Researcher: The target is a YqcC family protein from Salinimonas.
Target sequence: MLYCAANYHQTIFCVPDKAFIQNQLTKIEQYLKQENLWSAKVPSDAAMSSATPFAADAMPFEQWLQFIYIPKMRDYLAQNDWVPDNMQVAPMAHEVFASNHLTLTHLLMTLDNLSRAKND
Starting binder: MTPEEFIDALVSQVQFFDVDPSKFKEGAVALYTGGRPITDEERRELLAEIERQVERFPPGSRAREALEALRAYLRAQ

Predicted starting complex, target first:
């Protein structure tokens, strides 16, 4: 969802808001399900506690998205009005999937870009 | 992934996703190379990027600790 407003020139302009971010996370979830990347099984407690970047020693990247990225972003948005600063997840999606699943990479890229564009 | 993208990703991992900075060693390098041994050129590129960014973070911060750990590991190779 975008917040849209008119300025005194009656020009309509739209900027992303919290609802837009929440919808992006929903689109990522829906994409993972549609493309058979969504796991029915929760990773082990050990895998969920991985201290390695992207839990790369313990689960596939798409499971990191499902079980760590999405829930943590939703929890963050429950207490904040924006994404965390300076997120960088889309390059890993490109590394893992290359030219496959570009829709997923672009959804992540949108969130990464918003994490650098906002000046509150 | 470029060196800048990778270092930014690592910083994000320690700042938001609770990744342990002291683990920035062979595992982080393997993530960058896709599991193959790092080349001398890749090592130099990562070291250069770390030197460019490390001073942006306060001493003792999680991001600074992570970059210093990776730098030390890369220098020992």
């Amino acid at each position: 969802m975008l917040y849209c407003a008119a300025n005194y020139h009656q020009t309509i302009f739209c900027v992303p808001d919290k609802a837009f971010i929440q919808n992006q996370l929903t689109k990522i979830e829906q994409y993972l399900k549609q493309e058979n990347l969504w796991s029915a099984k929760v990773p082990s407690d050990a895998a969920m506690s991985s201290a390695t970047p992207f839990a790369a020693d313990a689960m596939p990247f798409e499971q990191w998205l499902q079980f760590i990225y999405i829930p943590k972003m939703r929890d963050y948005l429950a207490q904040n009005d924006w994404v965390p600063d300076n997120m960088q997840v889309a390059p890993m999606a490109h590394e893992v999937f290359a030219s496959n699943h570009l829709t997923l990479t672009h959804l992540l890229m949108t969130l990464d870009n918003l994490s650098r564009a906002k000046n509150d | 992934m470029t060196p800048e993208e990778f270092i930014d990703a690592l910083v994000s991992q320690v700042q938001f996703f609770d990744v342990d900075p002291s683990k920035f060693k062979e595992g982080a390098v393997a993530l960058y190379t896709g599991g193959r041994p790092i080349t001398d050129e890749e090592r130099r590129e990562l070291l250069a990027e770390i030197e460019r960014q490390v001073e942006r973070f306060p001493p003792g911060s999680r991001a600074r600790e992570a970059l210093e750990a990776l730098r030390a590991y890369l220098r020992a190779q």
Every structure and every verdict on binding here comes from computation; no experiment has checked any of it. First change: Glu5Gln on the binder. Would this candidate lose grip on the target?

Modeller: Glu5 sits on the binder's first helix, against the target's Pro91. No, the predicted grip stays about the same, so the starting design remains the incumbent. Gln5 rests on Pro91 just as Glu5 did. The two side chains are similar in size, and the negative charge seems to matter little here, presumably because proline offers it no charged partner.

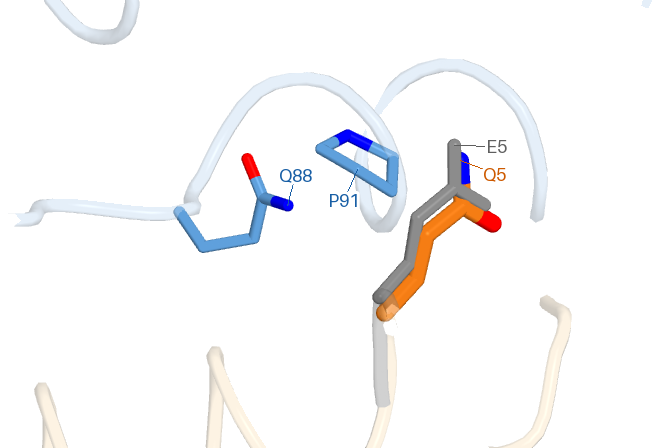
Close-up of Glu5Gln, with the old side chain gray, the new one orange and the target's Gln88 and Pro91 blue. Dashes in these pictures mark polar contacts in a single prediction; the text goes by what most predictions agree on, which may be fewer bonds.

Researcher: Now Phe16Tyr, further along the same helix. Stronger or weaker candidate?

Modeller: Phe16 lies among the target's Lys72, Met73, Tyr76, Pro84 and Met87. The Tyr16 candidate is predicted to be stronger, and it becomes the incumbent. Tyr16 keeps Tyr76 and Pro84, gives up the other three, and its side chain gains a hydrogen bond to the backbone of the target's Asp85. The likely reason is that tyrosine stays aromatic while adding a polar group that finds a partner. The gain comes even though binder Asp18 loses its salt bridge with the target's Lys72.

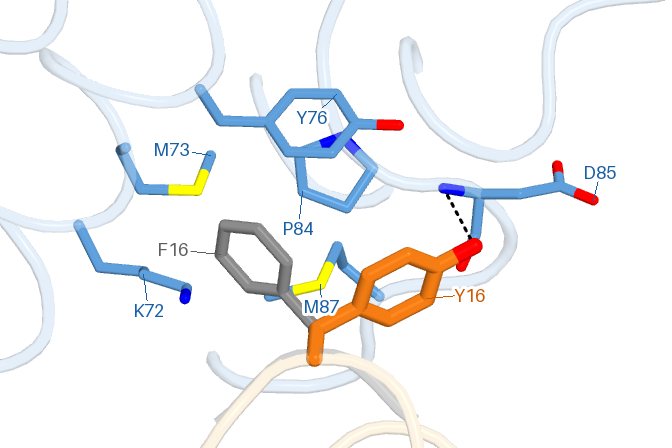
Close-up of Phe16Tyr beside the target's Tyr76, Pro84 and Asp85, with Lys72, Met73 and Met87 also drawn.

Researcher: On that incumbent, take Gln13Glu. Is binding preserved, improved or reduced?

Modeller: Gln13, also on helix 1, touches the target's Pro53 and Phe54, and its side chain hydrogen-bonds to the backbone of Phe54. Binding is predicted to be greatly reduced, so the incumbent stands. On contacts alone that is surprising: Glu13 keeps all of this and adds a hydrogen bond to the target's Trp64. Elsewhere, though, binder Val19 lets go of Ala51, Thr52 and Pro53. Perhaps burying a negative charge beside such greasy neighbours costs more than the extra bond returns.

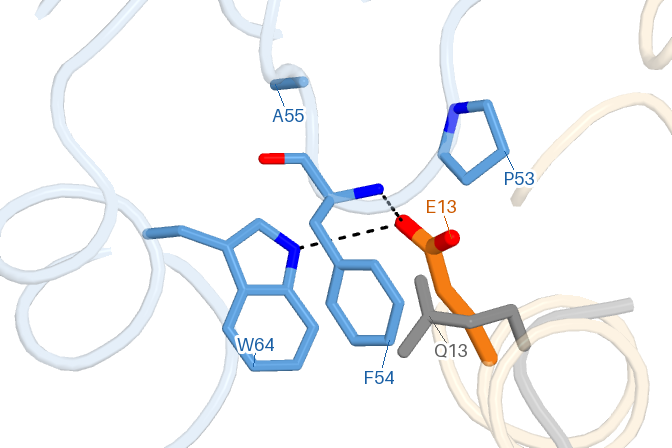
Close-up of Gln13Glu near the target's Pro53, Phe54, Ala55 and Trp64.

Researcher: Ala9Val, one helical turn earlier. Keep it or drop it?

Modeller: Ala9 is a small residue tucked against the target's Phe54 and Gln88. Drop it; binding is predicted to suffer. Val9 still touches both and reaches Pro91 as well, so the loss isn't for lack of local contact. Nearby, binder Tyr16 trades Tyr76 for Met87, and Val19 loses Ala51. A plausible reading is that the bulkier side chain crowds a tight spot and nudges its neighbours.

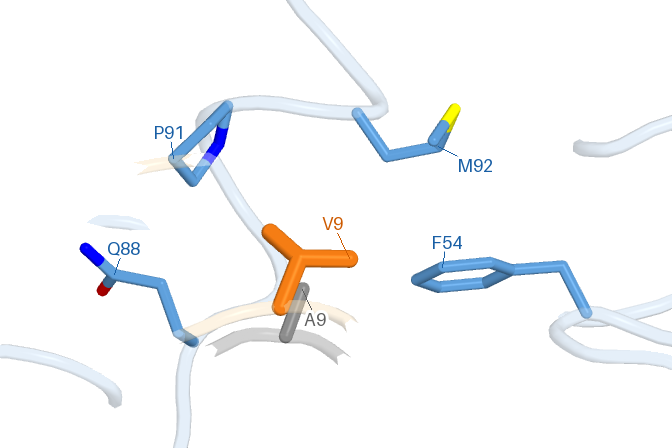
Close-up of Ala9Val against the target's Phe54, Gln88, Pro91 and Met92.

Researcher: Then a pair on the same incumbent: Ala9Leu with Lys23Gln. Can this candidate out-bind it?

Modeller: Ala9 has the contacts just described; Lys23, in the loop between the helices, lies against the target's Ala51. No, the pair is predicted to fall short. Leu9 keeps Phe54 and Gln88 and adds Met92, while Gln23 holds nothing steadily. Binder Met1 also slips off Pro91, and Val19 off Pro53. Excess bulk at position 9 could again be to blame, but the two changes came together, so the loss can't be pinned on either.

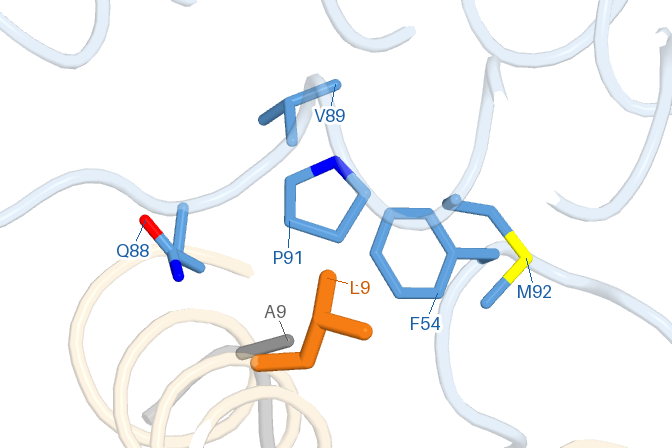
Close-up of Ala9Leu near the target's Phe54, Gln88, Val89, Pro91 and Met92.

Researcher: What about a polar residue there, Ala9Asn? Would it lose grip?

Modeller: The starting point is the same: alanine against the target's Phe54 and Gln88. Yes, its grip is predicted to loosen, and by a wide margin. The model can't place Asn9 reliably, so there are no new contacts to read. Asparagine is both larger than alanine and polar, and a polar group facing Phe54 probably pays a price for leaving water.

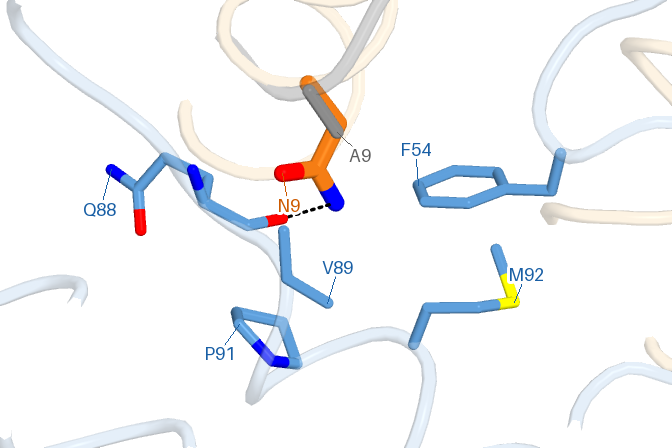
Close-up of Ala9Asn near the target's Phe54, Gln88, Val89, Pro91 and Met92.

Researcher: Over to the second helix: Leu31Gln. Stronger or weaker?

Modeller: In the incumbent, Leu31 nestles against the target's Pro53, Ala56 and Met92, all nonpolar. Much weaker, by prediction. Gln31 gives up those contacts for a single side-chain hydrogen bond to the backbone of Pro53. That bond apparently doesn't repay the lost hydrophobic contact.

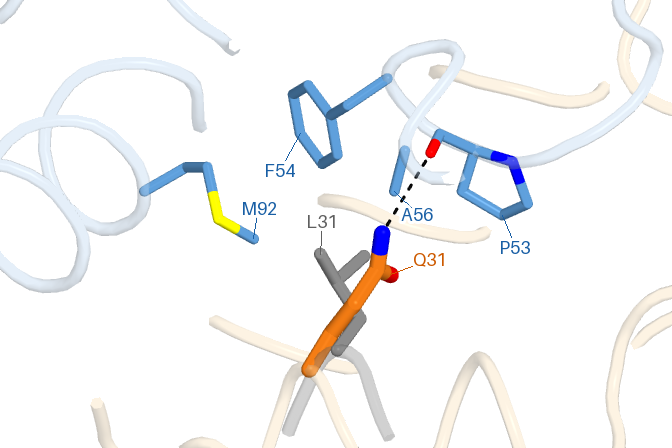
Close-up of Leu31Gln near the target's Pro53, Phe54, Ala56 and Met92.

Researcher: Another pair: Glu5Arg and Val19Glu. Is binding preserved, improved or reduced?

Modeller: Glu5 leans on the target's Pro91; Val19, in the loop after helix 1, covers Ala51, Thr52 and Pro53. Binding is predicted to be greatly reduced. Arg5 makes only faint contact with Gln88 and Pro91, and Glu19 makes none that lasts. Binder Ala9, Leu10 and Gln13 each lose a contact too, while Lys23 and Phe24 pick up new ones nearby. Swapping a greasy valine for a charged residue is a likely contributor, but the pair can't be separated.

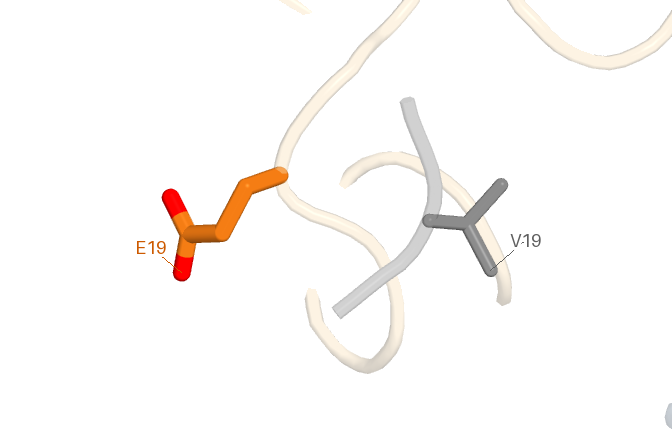
Close-up of Val19Glu, with the old binder laid onto the new pose; no target residue is close enough to be drawn.

Researcher: And Gln13Met together with Leu31Asp: keep or drop?

Modeller: Gln13 has its hydrogen bond to the backbone of the target's Phe54; Leu31 has its nonpolar patch of Pro53, Ala56 and Met92. Drop it; binding is predicted to suffer badly. Neither new side chain can be placed with confidence. Methionine can't replace glutamine's side-chain hydrogen bond, and aspartate puts a charge where leucine was buried. Either could do the damage, and this candidate doesn't say which.

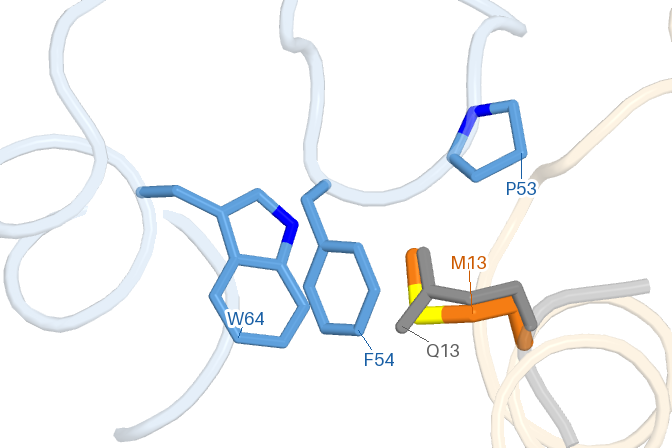
Close-up of Gln13Met near the target's Pro53, Phe54 and Trp64.

Researcher: Glu4Arg with Glu5Gln, then. Can it out-bind the incumbent?

Modeller: Glu4 has no steady contact with the target; Glu5 rests on Pro91. Yes, it is predicted to, and both changes carry forward in a new incumbent. Arg4 still touches nothing steadily, while Gln5 lies against Gln88 and Pro91. Binder Met1 gains Glu95, and Phe17 loses Ile68. Glu5Gln made no difference on the starting design, which points towards Glu4Arg, though Glu4Arg hasn't been tried alone. The contacts don't show how it would help.

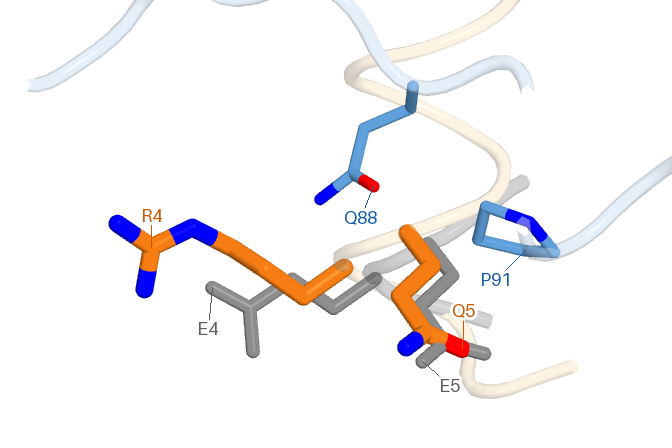
Close-up of Glu5Gln and Glu4Arg near the target's Gln88 and Pro91.

Researcher: Next, Met1Trp and Asp20Tyr on that design. Would it lose grip?

Modeller: Met1 touches the target's Pro91, Met92 and Glu95, and its backbone hydrogen-bonds to Glu95. Asp20, in the loop, shares a backbone-to-backbone hydrogen bond with Ala51. Yes, the grip is predicted to loosen greatly. Trp1 keeps everything Met1 had and adds Phe54, but Tyr20 only grazes Ala51. Losing that loop bond may be the larger cost, though with two changes at once this stays a guess.

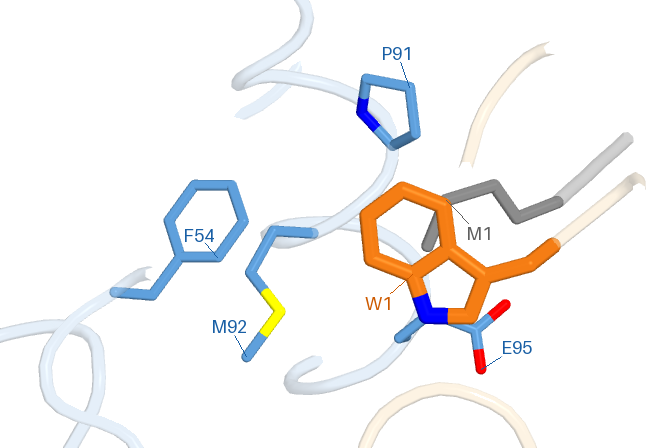
Close-up of Met1Trp near the target's Phe54, Pro91, Met92 and Glu95.

Researcher: Thr39Ser, in the loop on the far side of helix 2. Stronger or weaker?

Modeller: Thr39 has no steady contact with the target. Neither; the candidate is predicted to be equivalent, and the incumbent stays. Ser39 has no contact either. The change trims one small methyl group away from the interface, so little would be expected to follow.

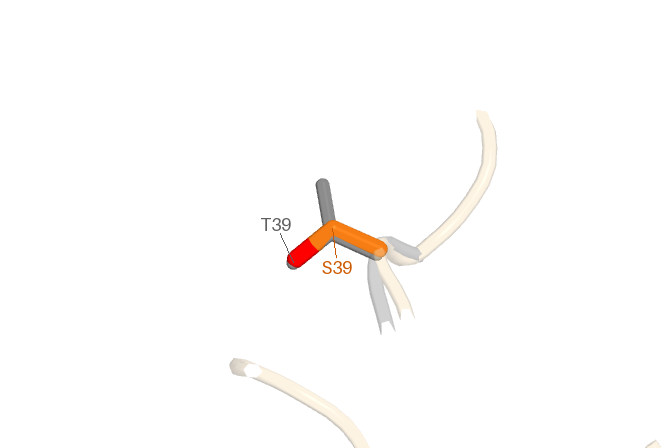
Close-up of Thr39Ser, with no target residue close enough to be drawn.

Researcher: Phe24Leu, at the start of helix 2. Preserved, improved or reduced?

Modeller: Phe24 sits against the target's Pro53. Binding is predicted to be preserved, so the incumbent stays. Leu24 holds the same proline. Some neighbours shift: binder Asp18 regains its salt bridge with Lys72, while Ala9, Phe17 and Val19 each lose a contact. Both side chains are hydrophobic, and that seems to be enough at this edge.

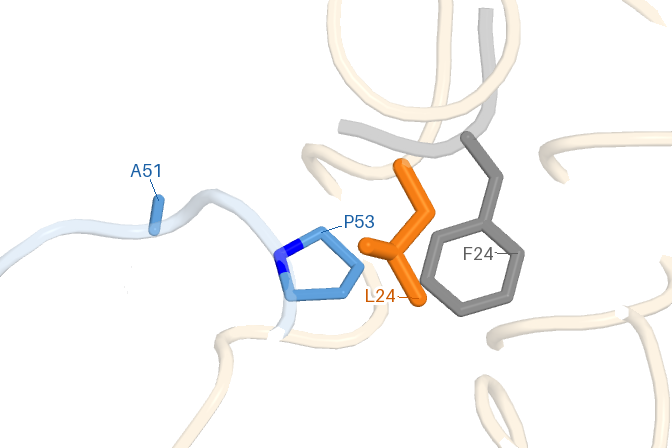
Close-up of Phe24Leu near the target's Ala51 and Pro53.

Researcher: Phe17Trp, in the loop just after helix 1. Keep or drop?

Modeller: Phe17 sits among the target's Trp64, Tyr69, Lys72 and Met87. Drop it; binding is predicted to suffer heavily. Trp17 keeps the first three but swaps Met87 for Met73. Tyr16 gains a hydrogen bond to Asp85 and Asp18 regains its salt bridge, yet neither rescues the candidate. The pocket probably suits phenylalanine's size better than tryptophan's.

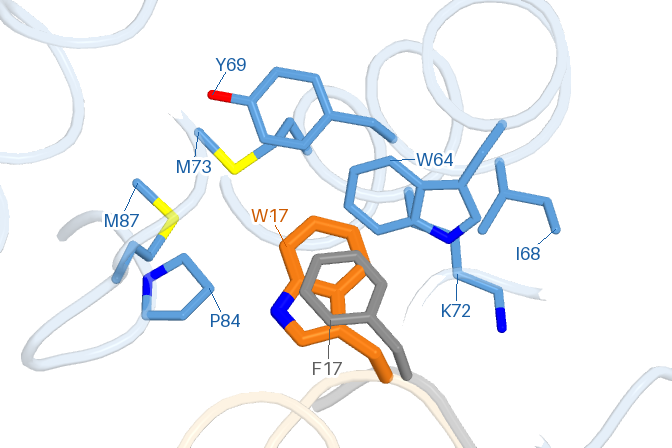
Close-up of Phe17Trp among the target's Trp64, Ile68, Tyr69, Lys72, Met73, Pro84 and Met87.

Researcher: Lys25Ala, on helix 2. Can it out-bind the incumbent?

Modeller: Lys25 makes no steady contact with the target. Yes, it is predicted to, and Ala25 joins the incumbent. Ala25 touches nothing either. Around it, binder Asp18 recovers the salt bridge with Lys72 and Ala28 meets Pro53, while Ala9 and Val19 lose contacts. These shifts don't clearly explain the gain, since the same salt bridge also returned in candidates that didn't improve.

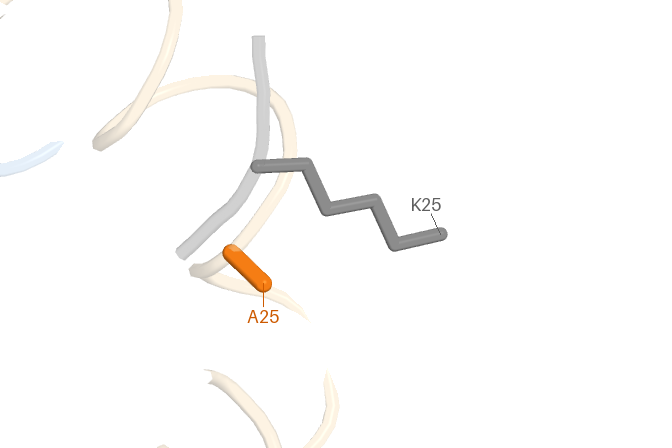
Close-up of Lys25Ala, with no target residue close enough to be drawn.

Researcher: Back to position 17, with Phe17Leu. Would it lose grip?

Modeller: Phe17 still touches the target's Trp64, Tyr69, Lys72 and Met87. Yes, its grip is predicted to loosen. Leu17 keeps only Trp64 and Lys72. Leucine is hydrophobic but smaller and not aromatic, so it probably fills the pocket less well.

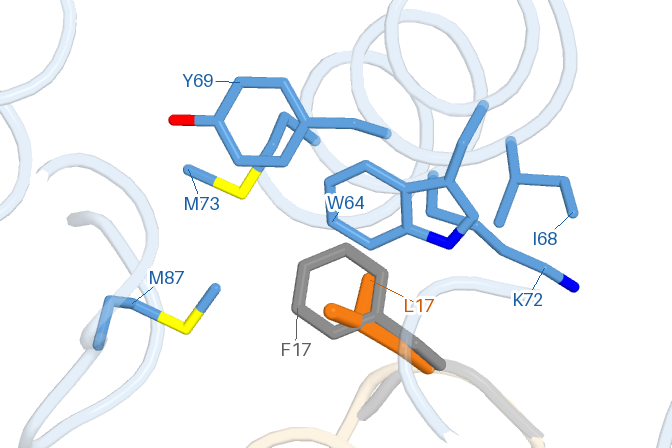
Close-up of Phe17Leu among the target's Trp64, Ile68, Tyr69, Lys72, Met73 and Met87.

Researcher: And Gln5Glu, restoring the original residue while Arg4 stays?

Modeller: Gln5 touches the target's Gln88 and Pro91. This candidate is neither stronger nor weaker, by prediction; the two look equivalent, and the incumbent keeps Gln5. Glu5 holds Pro91 but lets go of Gln88. Position 5 again appears indifferent to this charge, which strengthens the hint that Arg4 matters more in the earlier pair.

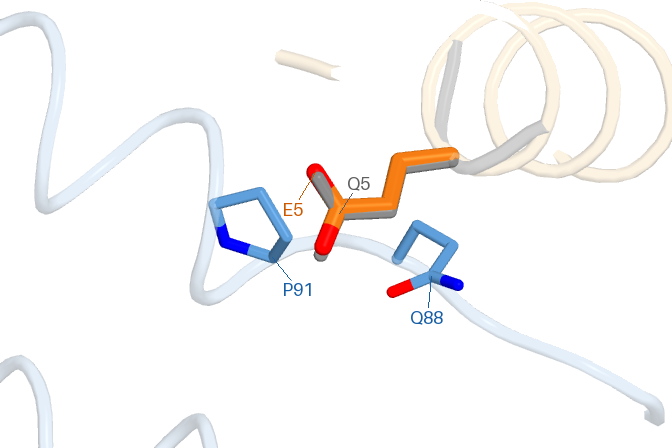
Close-up of Gln5Glu near the target's Gln88 and Pro91.

Researcher: Where does the incumbent end up?

Modeller: It is the overall best, carrying Glu4Arg, Glu5Gln, Phe16Tyr and Lys25Ala, and it is predicted to bind far better than the starting design.
Final binder: MTPRQFIDALVSQVQYFDVDPSKFAEGAVALYTGGRPITDEERRELLAEIERQVERFPPGSRAREALEALRAYLRAQ

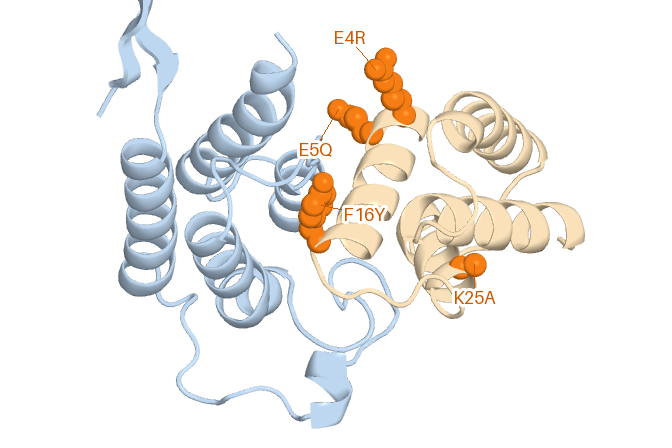
The whole final complex, with the target pale blue, the binder pale orange, and the side chains that differ from the start as orange spheres.

Researcher: So what does this target want from a binder?

Modeller: The predictions favor a mostly hydrophobic face with a few well-placed polar groups. Position 17 wants phenylalanine, in the pocket of Trp64, Tyr69, Lys72 and Met87; both a larger and a smaller side chain do worse. Position 16 favors tyrosine, aromatic but able to hydrogen-bond near Asp85. Position 13 favors a neutral glutamine bonded to the backbone of Phe54. Glutamate there does far worse, and methionine fails too, though only alongside a change at 31.

Position 9 favors alanine. Valine and asparagine both lose, and leucine loses in a pair, so avoid bulk and polarity there. Position 31 wants a greasy residue such as leucine against Ala56 and Met92; glutamine does far worse, and aspartate appears only in a failing pair. Position 24 accepts either phenylalanine or leucine.

Some positions remain less certain. Met1 and the loop residues Val19, Asp20 and Lys23 were changed only in losing pairs, so leaving them alone is the cautious choice. Position 5 takes glutamate or glutamine equally well. Arg4 and Ala25 appear in improved designs without touching the target, so residues outside the contact surface deserve trials too. And a new contact isn't proof of progress: Glu13, Val9 and Trp1 all gain one in candidates predicted to bind worse.